How does a binder grip a helical surface where greasy side chains lie among charged ones? It must cover the nonpolar atoms without stranding a charge away from water or a partner. That is our problem on the probable chemoreceptor glutamine deamidase CheD, and our binder is a nanobody. All structures here, and all verdicts on whether binding rises, falls or holds, are computed rather than measured.

The target sequence: MKQQFQNWPEGYRTRTVPVIRGEYLVSSDPELVLSTVLGSCVSVCLYDPACRIGGMNHYLLADARDGEATSLKYGANAMELLINHLLKSGASRSTLQAKVFGGSRMSGRFGDIGPKNAEFALRYLRAEDFPVRAQDLGGTDARRINFHPVTGKVRIIHVSGAMDAAIVAPPPPPPPPRSAKPDAVTLF

The starting nanobody: QWQLVESGGGLVQAGGSLRLSCTASGFIFRLAVLGWYRQTAGNEREWVAFISPLGGTKYADSVKGRFTISRDNAKNTVYLQMNSLKPEDTAVYYCAAAALLDLDEWHWGQGTPVTVSS

Computed backbone of the complex, before any changes:
């Protein structure tokens, strides 16, 4: 009752741990699924199939008040922390693979933050020579991302702005009551 | 304004070593791809080495195992350690940098000459 287990990915019994804005987690625990909810923010999921370890961050480049240089430093820190932790944990630059999600264009007069967040991640990963194996970037929907670090599998639920009864929330830390499930699931 | 200043060039005998330095300002150094190029008289600049923001390195085949690129983000400085130098390494060496978000536009230092005598 305090922890909610699920049968995803197939062949695993797993529980969900949230990764919120400004955080990252690295794990080799086959029982963990890392989860985050993204609007204009971006999540980079890195996975090393040789070592069976992975990690996820959640970052936002720009705050309109902070200026471009400060925003780029936040992006740099998010990438440095995730990648360096994975390397210290035994991952290899030659086997790490990336999947990148989020970066929606949110409403408003300054709605380019989402695309800029996505561009930063893609250019950083290219400069570090990490292959991007999957991406789901841009658009106007929020996304819930579930990432299994040990297998590198990702499940995406687009939040379609469903009828007023739907609750768009990250999965609660174990064991909060469940909200209604989002309408769409895409597996990567 | 981007500024890149090389130093450490000079005359050295074949088999010797030199360490080039390039101090940078006017951009976010930790988010730059940095590199070294070299040029002999009458030829195009040729690529020697790159280093990524997190220290991933690549080398031209002609220098692999002899040259090492490194960076010190606290000092805004990129280095080229050149060992086992050969006369064909004689060139003007240029520091180069590109911002992560504009990798099509490279910025160059003034160059530092290296002469390897036989």
């Amino acid at each position: 009752m305090k922890q909610q287990f699920q049968n995803w990915p197939e062949g695993y019994r797993t529980r969900t741990v949230p990764v919120i804005r400004g955080e990252y987690l690295v794990s080799s625990d086959p029982e963990l699924v890392l989860s985050t909810v993204l609007g204009s923010c971006v999540s980079v999921c890195l996975y090393d199939p040789a070592c069976r370890i992975g990690g996820m961050n959640h970052y936002l480049l720009a705050d309109a008040r902070d200026g471009e240089a400060t925003s780029l430093k936040y992006g740099a820190n998010a990438m440095e922390l995730l990648i360096n932790h994975l390397l210290k944990s035994g991952a290899s630059r030659s086997t790490l693979q990336a999947k990148v999600f989020g970066g929606s264009r949110m409403s408003g007069r300054f709605g380019d933050i989402g695309p800029k967040n996505a561009e930063f991640a893609l250019r950083y990963l290219r400069a570090e020579d990490f292959p991007v194996r999957a991406q789901d970037l841009g658009g106007t929907d929020a996304r819930r991302i579930n990432f299994h670090p040990v297998t590198g599998k990702v499940r995406i639920i687009h939040v379609s702005g469903a009828m007023d009864a739907a609750i768009v929330a990250p999965p609660p830390p174990p064991p909060p009551p469940r909200s209604a499930k989002p309408d769409a699931v895409t597996l990567f | 304004q981007w500024q890149l200043v090389e130093s450490g060039g000079g005359l050295v005998q074949a088999g010797g070593s030199l360490r080039l330095s390039c101090t940078a300002s006017g951009f976010i150094f930790r988010l730059a791809v940095l590199g070294w190029y070299r040029q002999t008289a009458g030829n195009e600049r040729e690529w020697v080495a790159f280093i990524s923001p997190l220290g991933g390195t690549k080398y031209a085949d002609s220098v692999k195992g002899r040259f090492t690129i490194s960076r010190d983000n606290a000092k805004n400085t990129v280095y080229l350690q050149m060992n086992s130098l050969k006369p064909e390494d004689t060139a003007v060496y240029y520091c180069a940098a590109a911002a992560l978000l504009d990798l099509d536009e490279w910025h160059w230092g003034q160059g530092t000459p290296v002469t390897v005598s036989s």

Numbering runs sequentially along each chain and follows no antibody scheme. In the starting model, the binder's CDR1 loop sets Ile28 and Leu31 against target Leu72, and Arg30 against target Glu80. CDR2 gathers around target Glu128, while CDR3 lays Leu100 and Leu101 beside target Arg123. We begin with this design as the current lead.

## Mutant 1

Can you tell me whether binding gets worse or better with I28L/L100I/L101E? Far worse, by prediction. No reliable pose emerges. In the lead, binder Ile28 touches target Ala69 and Leu72, Leu100 covers target Phe120, Arg123 and Tyr124, and Leu101 meets target Leu72 and Arg123. Glutamate might pair with that arginine, but burying its charge beside leucine is probably costly.

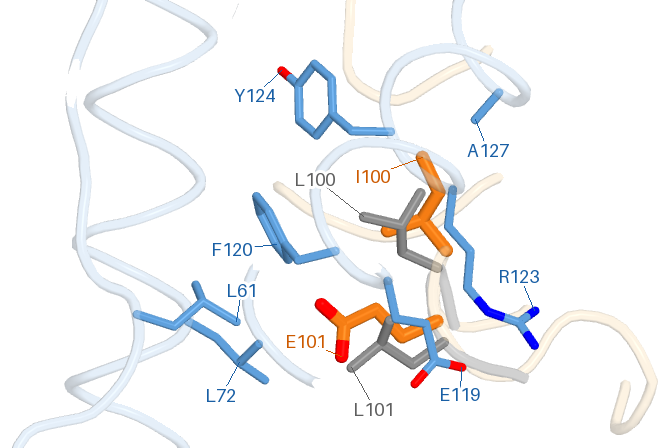
L101E and L100I on the lead's pose near target Leu72, Phe120 and Arg123, with old side chains gray, new ones orange and target residues blue. The close-ups each come from a single predicted structure, whose polar contacts are dashed; the text goes by what most predictions agree on, which may be fewer bonds.

## Mutant 2

Does V33N/L100V outperform the current lead? No, it is predicted to underperform badly, and it cannot be placed with confidence. Binder Val33, which grazes target Ala127, turns polar, while the side chain facing target Phe120 and Tyr124 shortens. This pair alone cannot tell us which replacement matters.

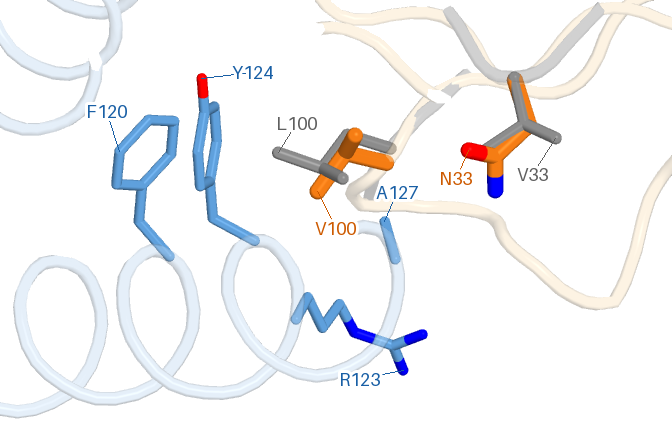
L100V and V33N beside target Phe120, Arg123, Tyr124 and Ala127.

## Mutant 3

Does S52N/L101K make the association less stable? Yes, much less stable in the model, with no dependable pose. Binder Ser52 hydrogen-bonds to target Glu128 in the lead, a geometry asparagine may not match. Lysine at binder position 101 could also repel target Arg123.

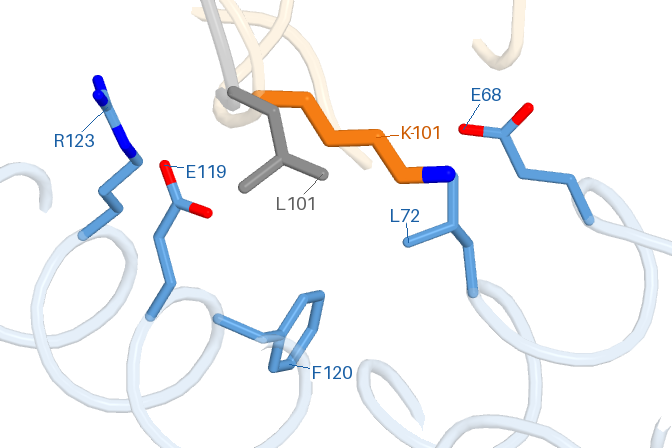
L101K on the lead's pose near target Leu72, Phe120 and Arg123.

## Mutant 4

Is binding worse or better with R30E/L101G? Much worse, the calculation says, and the pose is uncertain. The lead's Arg30 hydrogen-bonds to target Asn77 and forms a salt bridge with target Glu80, so glutamate would set acid against acid. Glycine, meanwhile, leaves no side chain to cover target Leu72.

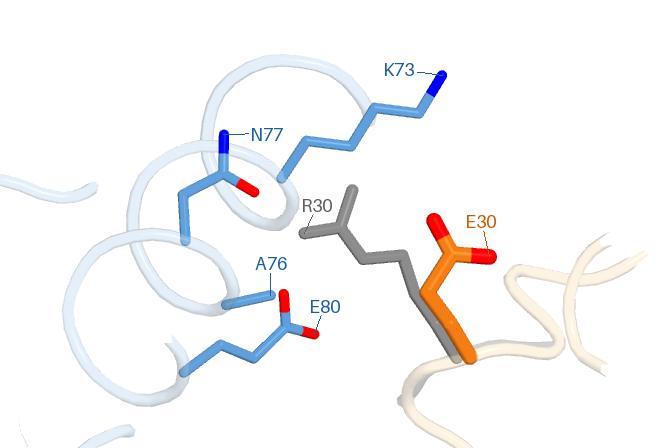
R30E on the lead's pose near target Lys73, Asn77 and Glu80.

## Mutant 5

Does L54F/L101I bind better than the current lead? No, it is expected to fall far behind, with no clear placement. Binder Leu54 nestles among target Glu80, Ile83, Tyr124 and Glu128, where a ring may be too bulky. Isoleucine at binder position 101 changes the branching beside target Leu72. Hydrophobicity alone seems insufficient.

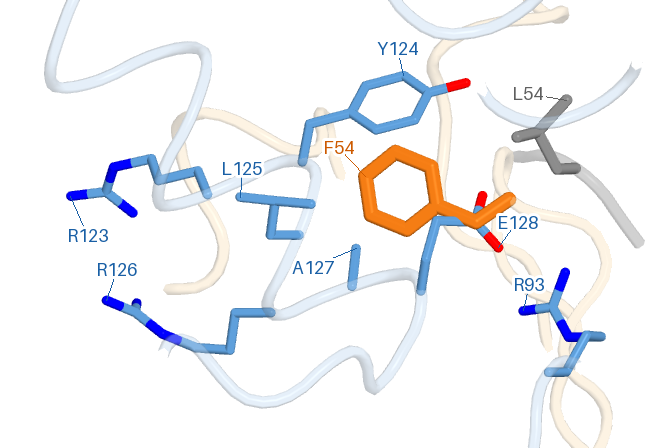
L54F on the lead's pose near target Arg93, Tyr124 and Glu128.

## Mutant 6

Does R30E/L101Q destabilize the complex? Yes, predicted stability drops sharply, and no convincing pose remains. Glutamine keeps some bulk at binder position 101 but offers an amide to target Leu72. The charge reversal facing target Glu80 also recurs, so we cannot separate their costs.

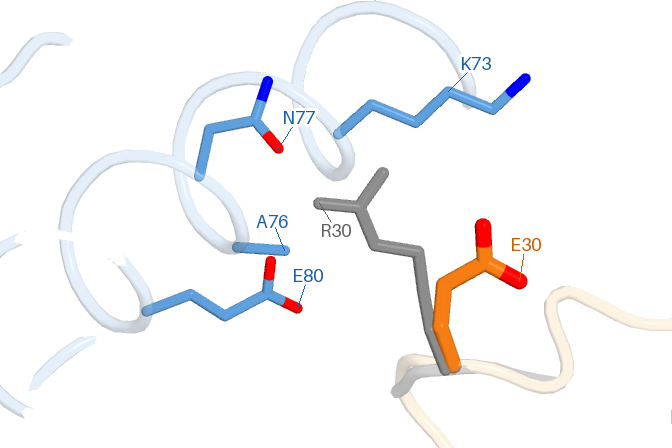
R30E on the lead's pose beside target Ala76, Asn77 and Glu80.

## Mutant 7

Would you expect worse or better binding from L34M/S52T/E105R? Better, according to the model. Binder Thr52 keeps serine's hydrogen bond and packing with target Glu128 and adds contact with target Ala127, plausibly through its extra methyl group. Binder positions 34 and 105 make no steady contact before or after. The pose shifts, loosening binder Pro53 from target Tyr124 and binder Leu100 from target Phe120. No replacement earns sole credit, and all three enter the current lead.

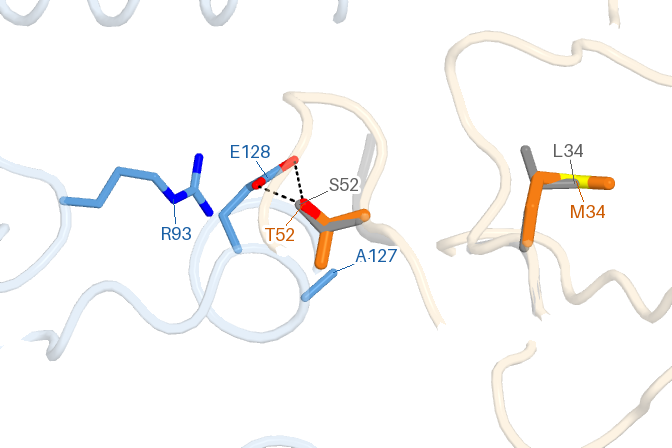
S52T and L34M, with the old binder laid onto the new pose, and target Arg93, Ala127 and Glu128.

## Mutant 8

Does L54N/G56Y outperform this new lead? No, it is predicted to do far worse, and its position is unresolved. Asparagine puts a polar group where binder Leu54 covers target Ile83 and Tyr124. Binder Gly56 only brushes target Arg93 and Glu128, but tyrosine there might crowd them or strain the loop.

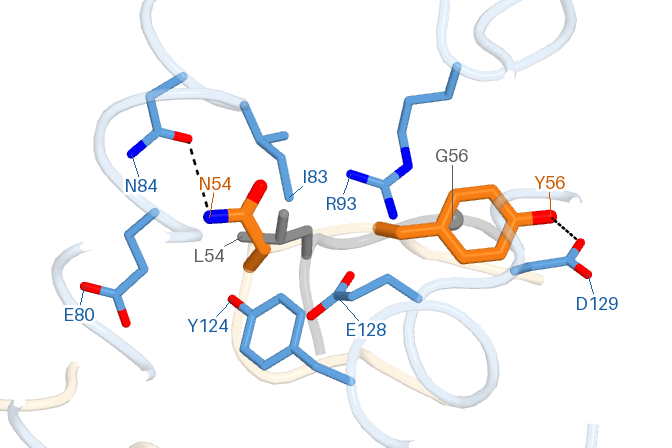
L54N and G56Y among target Ile83, Arg93, Tyr124 and Glu128.

## Mutant 9

Does R30Y/T52D weaken the association? Yes, the computed loss is large, with no trustworthy pose. Tyrosine cannot reproduce binder Arg30's salt bridge to target Glu80, and aspartate replaces the hydroxyl partner of target Glu128 with a like charge. Both acids probably lose a suitable neighbor.

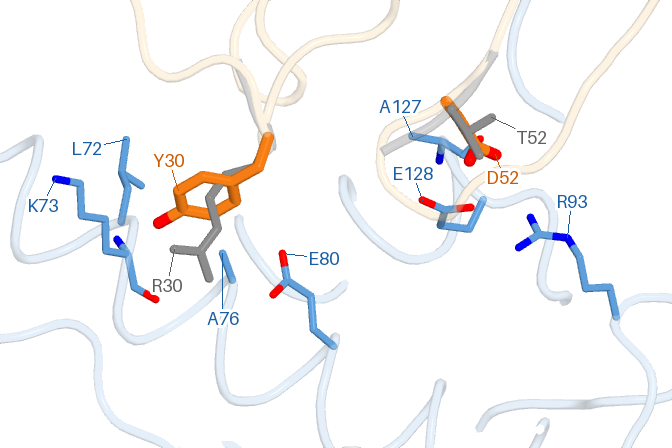
R30Y and T52D on the lead's pose near target Glu80, Ala127 and Glu128.

## Mutant 10

Which way does binding go with P53L/L100V? Toward better, the prediction says. Binder Pro53 only skims the surface, whereas Leu53 rests on target Tyr124, Ala127 and Glu128, with a backbone hydrogen bond to the last. Binder Val100 keeps target Arg123 and Tyr124 but gives up Ala127.

As the pose shifts, binder Val33 reaches target Ala127 and binder Leu103 reaches target Arg126. Binder Leu54 leaves target Tyr124 and gains a backbone hydrogen bond to target Arg93. Both replacements join the current lead. Since valine is tolerated here, V33N becomes the likelier culprit in mutant 2, although the backgrounds differ.

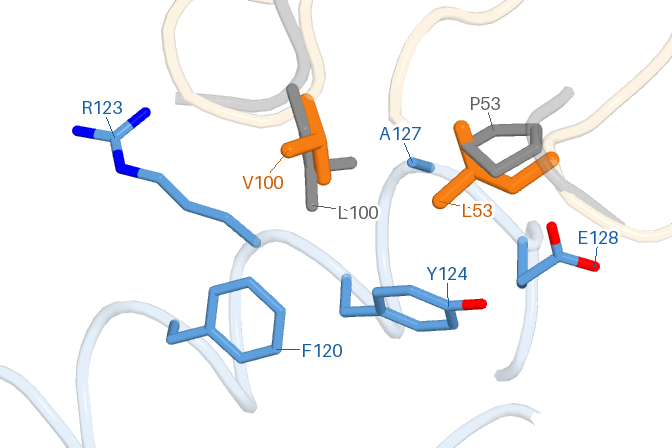
L100V and P53L beside target Arg123, Tyr124, Ala127 and Glu128.

## Mutant 11

Does G56Q/V100W/L101Q beat the current lead? No, its modelled binding is far poorer, and it finds no definite pose. Tryptophan may overfill binder Val100's place against target Arg123 and Tyr124, while glutamine removes a nonpolar partner of target Leu72. Binder Gly56 hardly meets target Arg93, though its flexibility could matter.

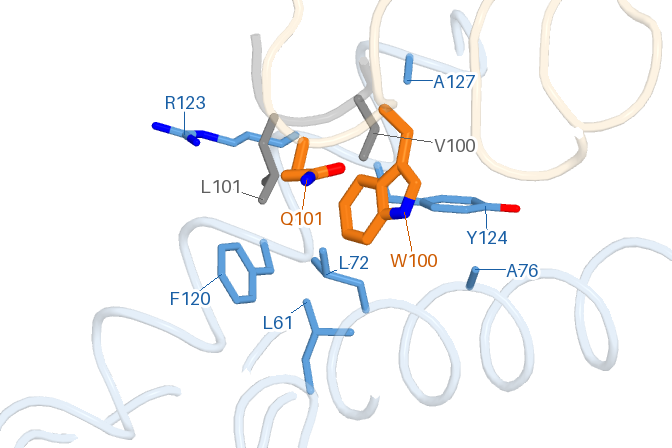
V100W and L101Q near target Leu72, Phe120, Arg123 and Tyr124.

## Mutant 12

Is the complex less stable with R30E/L31M/G56R? Yes, far less by calculation, with no reliable placement. The lead's Arg30 now bonds to the backbone of target Lys73 as well as to target Asn77 and Glu80, a role that ill suits glutamate. Methionine may also disturb binder Leu31's fit among target Leu72, Ala76, Phe120 and Tyr124, and binder Arg56 could repel target Arg93.

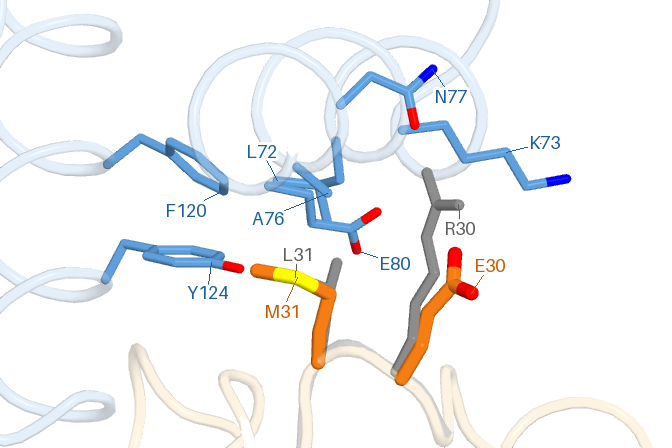
R30E and L31M on the lead's pose near target Leu72, Asn77, Glu80 and Phe120.

## Mutant 13

Can you say whether G56Q/K58D makes binding worse or better? Far worse, as modelled. Unlike glycine, binder Gln56 packs against and hydrogen-bonds to target Arg93. In the shifted pose, binder Glu44 also pairs with target Lys181, and binder Trp106 meets target Pro177. But binder Lys58's salt bridge to target Asp129 is gone, Asp58 merely grazes target Arg178, and binder Thr52 loses its packing on target Glu128. Those losses may outweigh the new contacts.

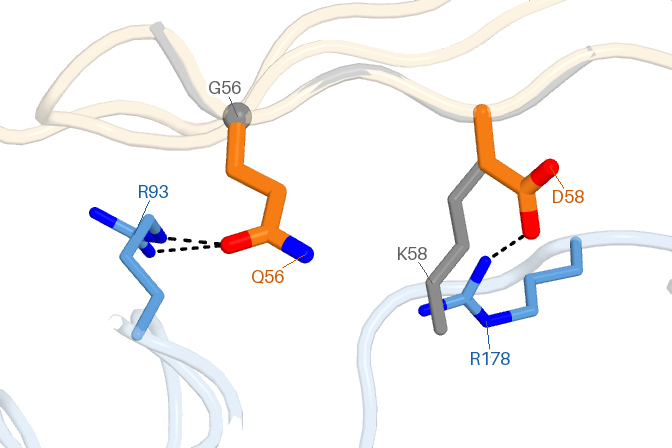
G56Q and K58D, with the old binder laid onto the new pose, near target Arg93 and Arg178.

## Mutant 14

Does L53P/G55N outperform the current lead? Yes, it is predicted to, and both replacements carry forward. The restored proline surrenders leucine's packing and its backbone bond to target Glu128, while binder Asn55, like glycine, only brushes target Arg93. Binder Leu54 regains target Tyr124 and binder Val100 gains target Ala127, but binder Val33 and Leu103 lose their hold on target Ala127 and Arg126, respectively. These trades do not clearly explain the gain.

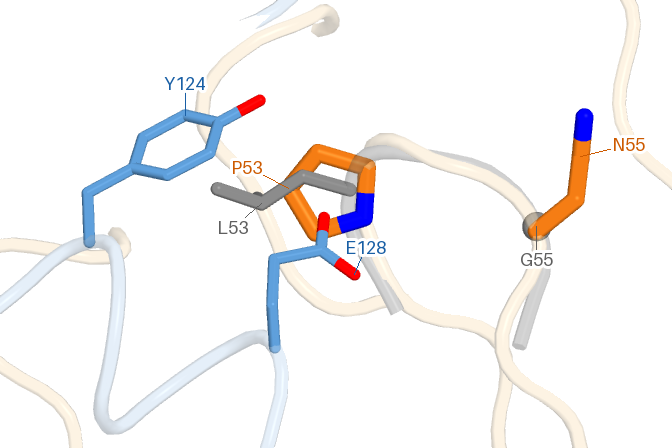
L53P and G55N, with the old binder laid onto the new pose, near target Tyr124 and Glu128.

## Mutant 15

Does I28V/I51L/N55Q loosen the association? Yes, greatly, in the prediction. The pose shifts, and the shorter binder Val28 keeps target Ala69 but loses Leu72. Binder position 51 still makes no steady contact, and position 55 still only skims target Arg93. The lost packing may contribute, though it hardly explains so large a drop.

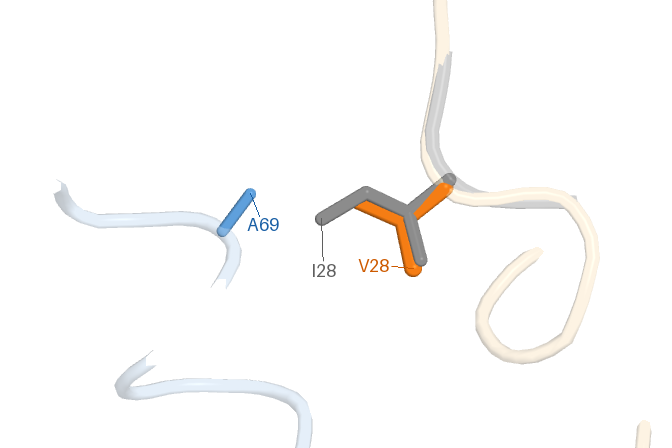
I28V, with the old binder laid onto the new pose, beside target Ala69.

## Mutant 16

Does binding get worse or better with V100W/D104T? Much worse is the expectation, with no credible pose. Binder Val100 fits against target Arg123, Tyr124 and Ala127, whereas binder Asp104 has no steady target contact. Crowding by tryptophan is again plausible, although threonine could alter the loop.

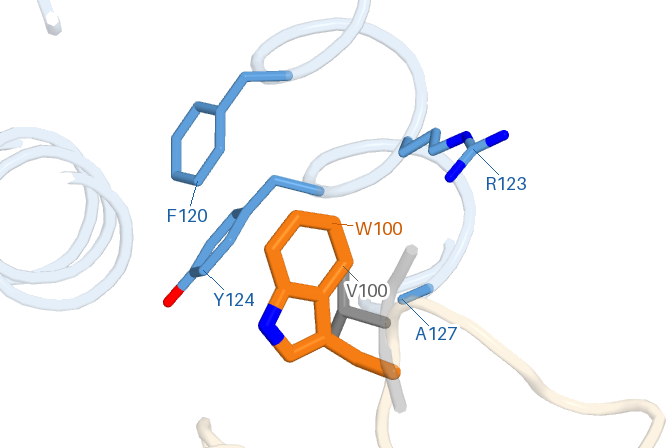
V100W beside target Phe120, Arg123, Tyr124 and Ala127.

## What does this surface ask for?

The best design overall is mutant 14, which differs from the start by L34M/S52T/G55N/L100V/E105R. It is predicted to bind far better than the start, with a confidently modelled interface.

Its sequence: QWQLVESGGGLVQAGGSLRLSCTASGFIFRLAVMGWYRQTAGNEREWVAFITPLNGTKYADSVKGRFTISRDNAKNTVYLQMNSLKPEDTAVYYCAAAAVLDLDRWHWGQGTPVTVSS

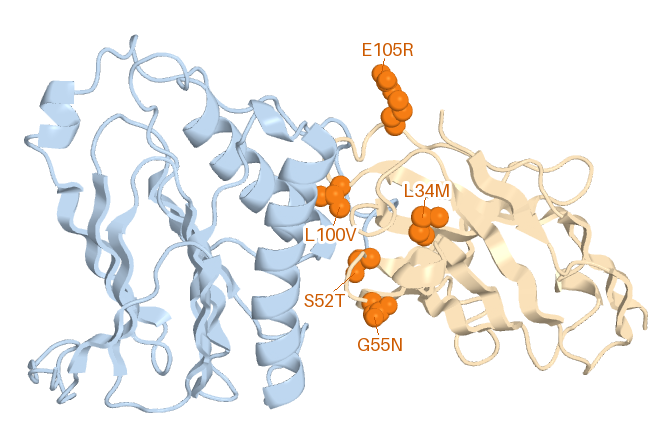
The final complex, with the target pale blue, the binder pale orange and side chains that differ from the start as orange spheres.

The predictions favor aliphatic side chains of well-matched size. Binder Ile28, Leu31 and Leu101 surround target Leu72, and the latter two also reach target Phe120. Binder Leu54 covers target Ile83 and Tyr124, Val100 lies against target Arg123, Tyr124 and Ala127, and Leu103 adds contact with that alanine. They also favor partners for the target's acids: arginine at binder position 30 for Glu80, and a small hydroxyl side chain at 52 for Glu128.

Designs fare poorly in the models when they carry acids at binder positions 30, 52 or 58, aromatic bulk at 54 or 100, asparagine at 54, or any tested substitute for Ile28 or Leu101. Because the replacements always come in groups, each warning is an inference. Together they point toward a binder that covers the nonpolar patch without crowding it and meets the neighboring acids with positive charge or a hydrogen-bond donor.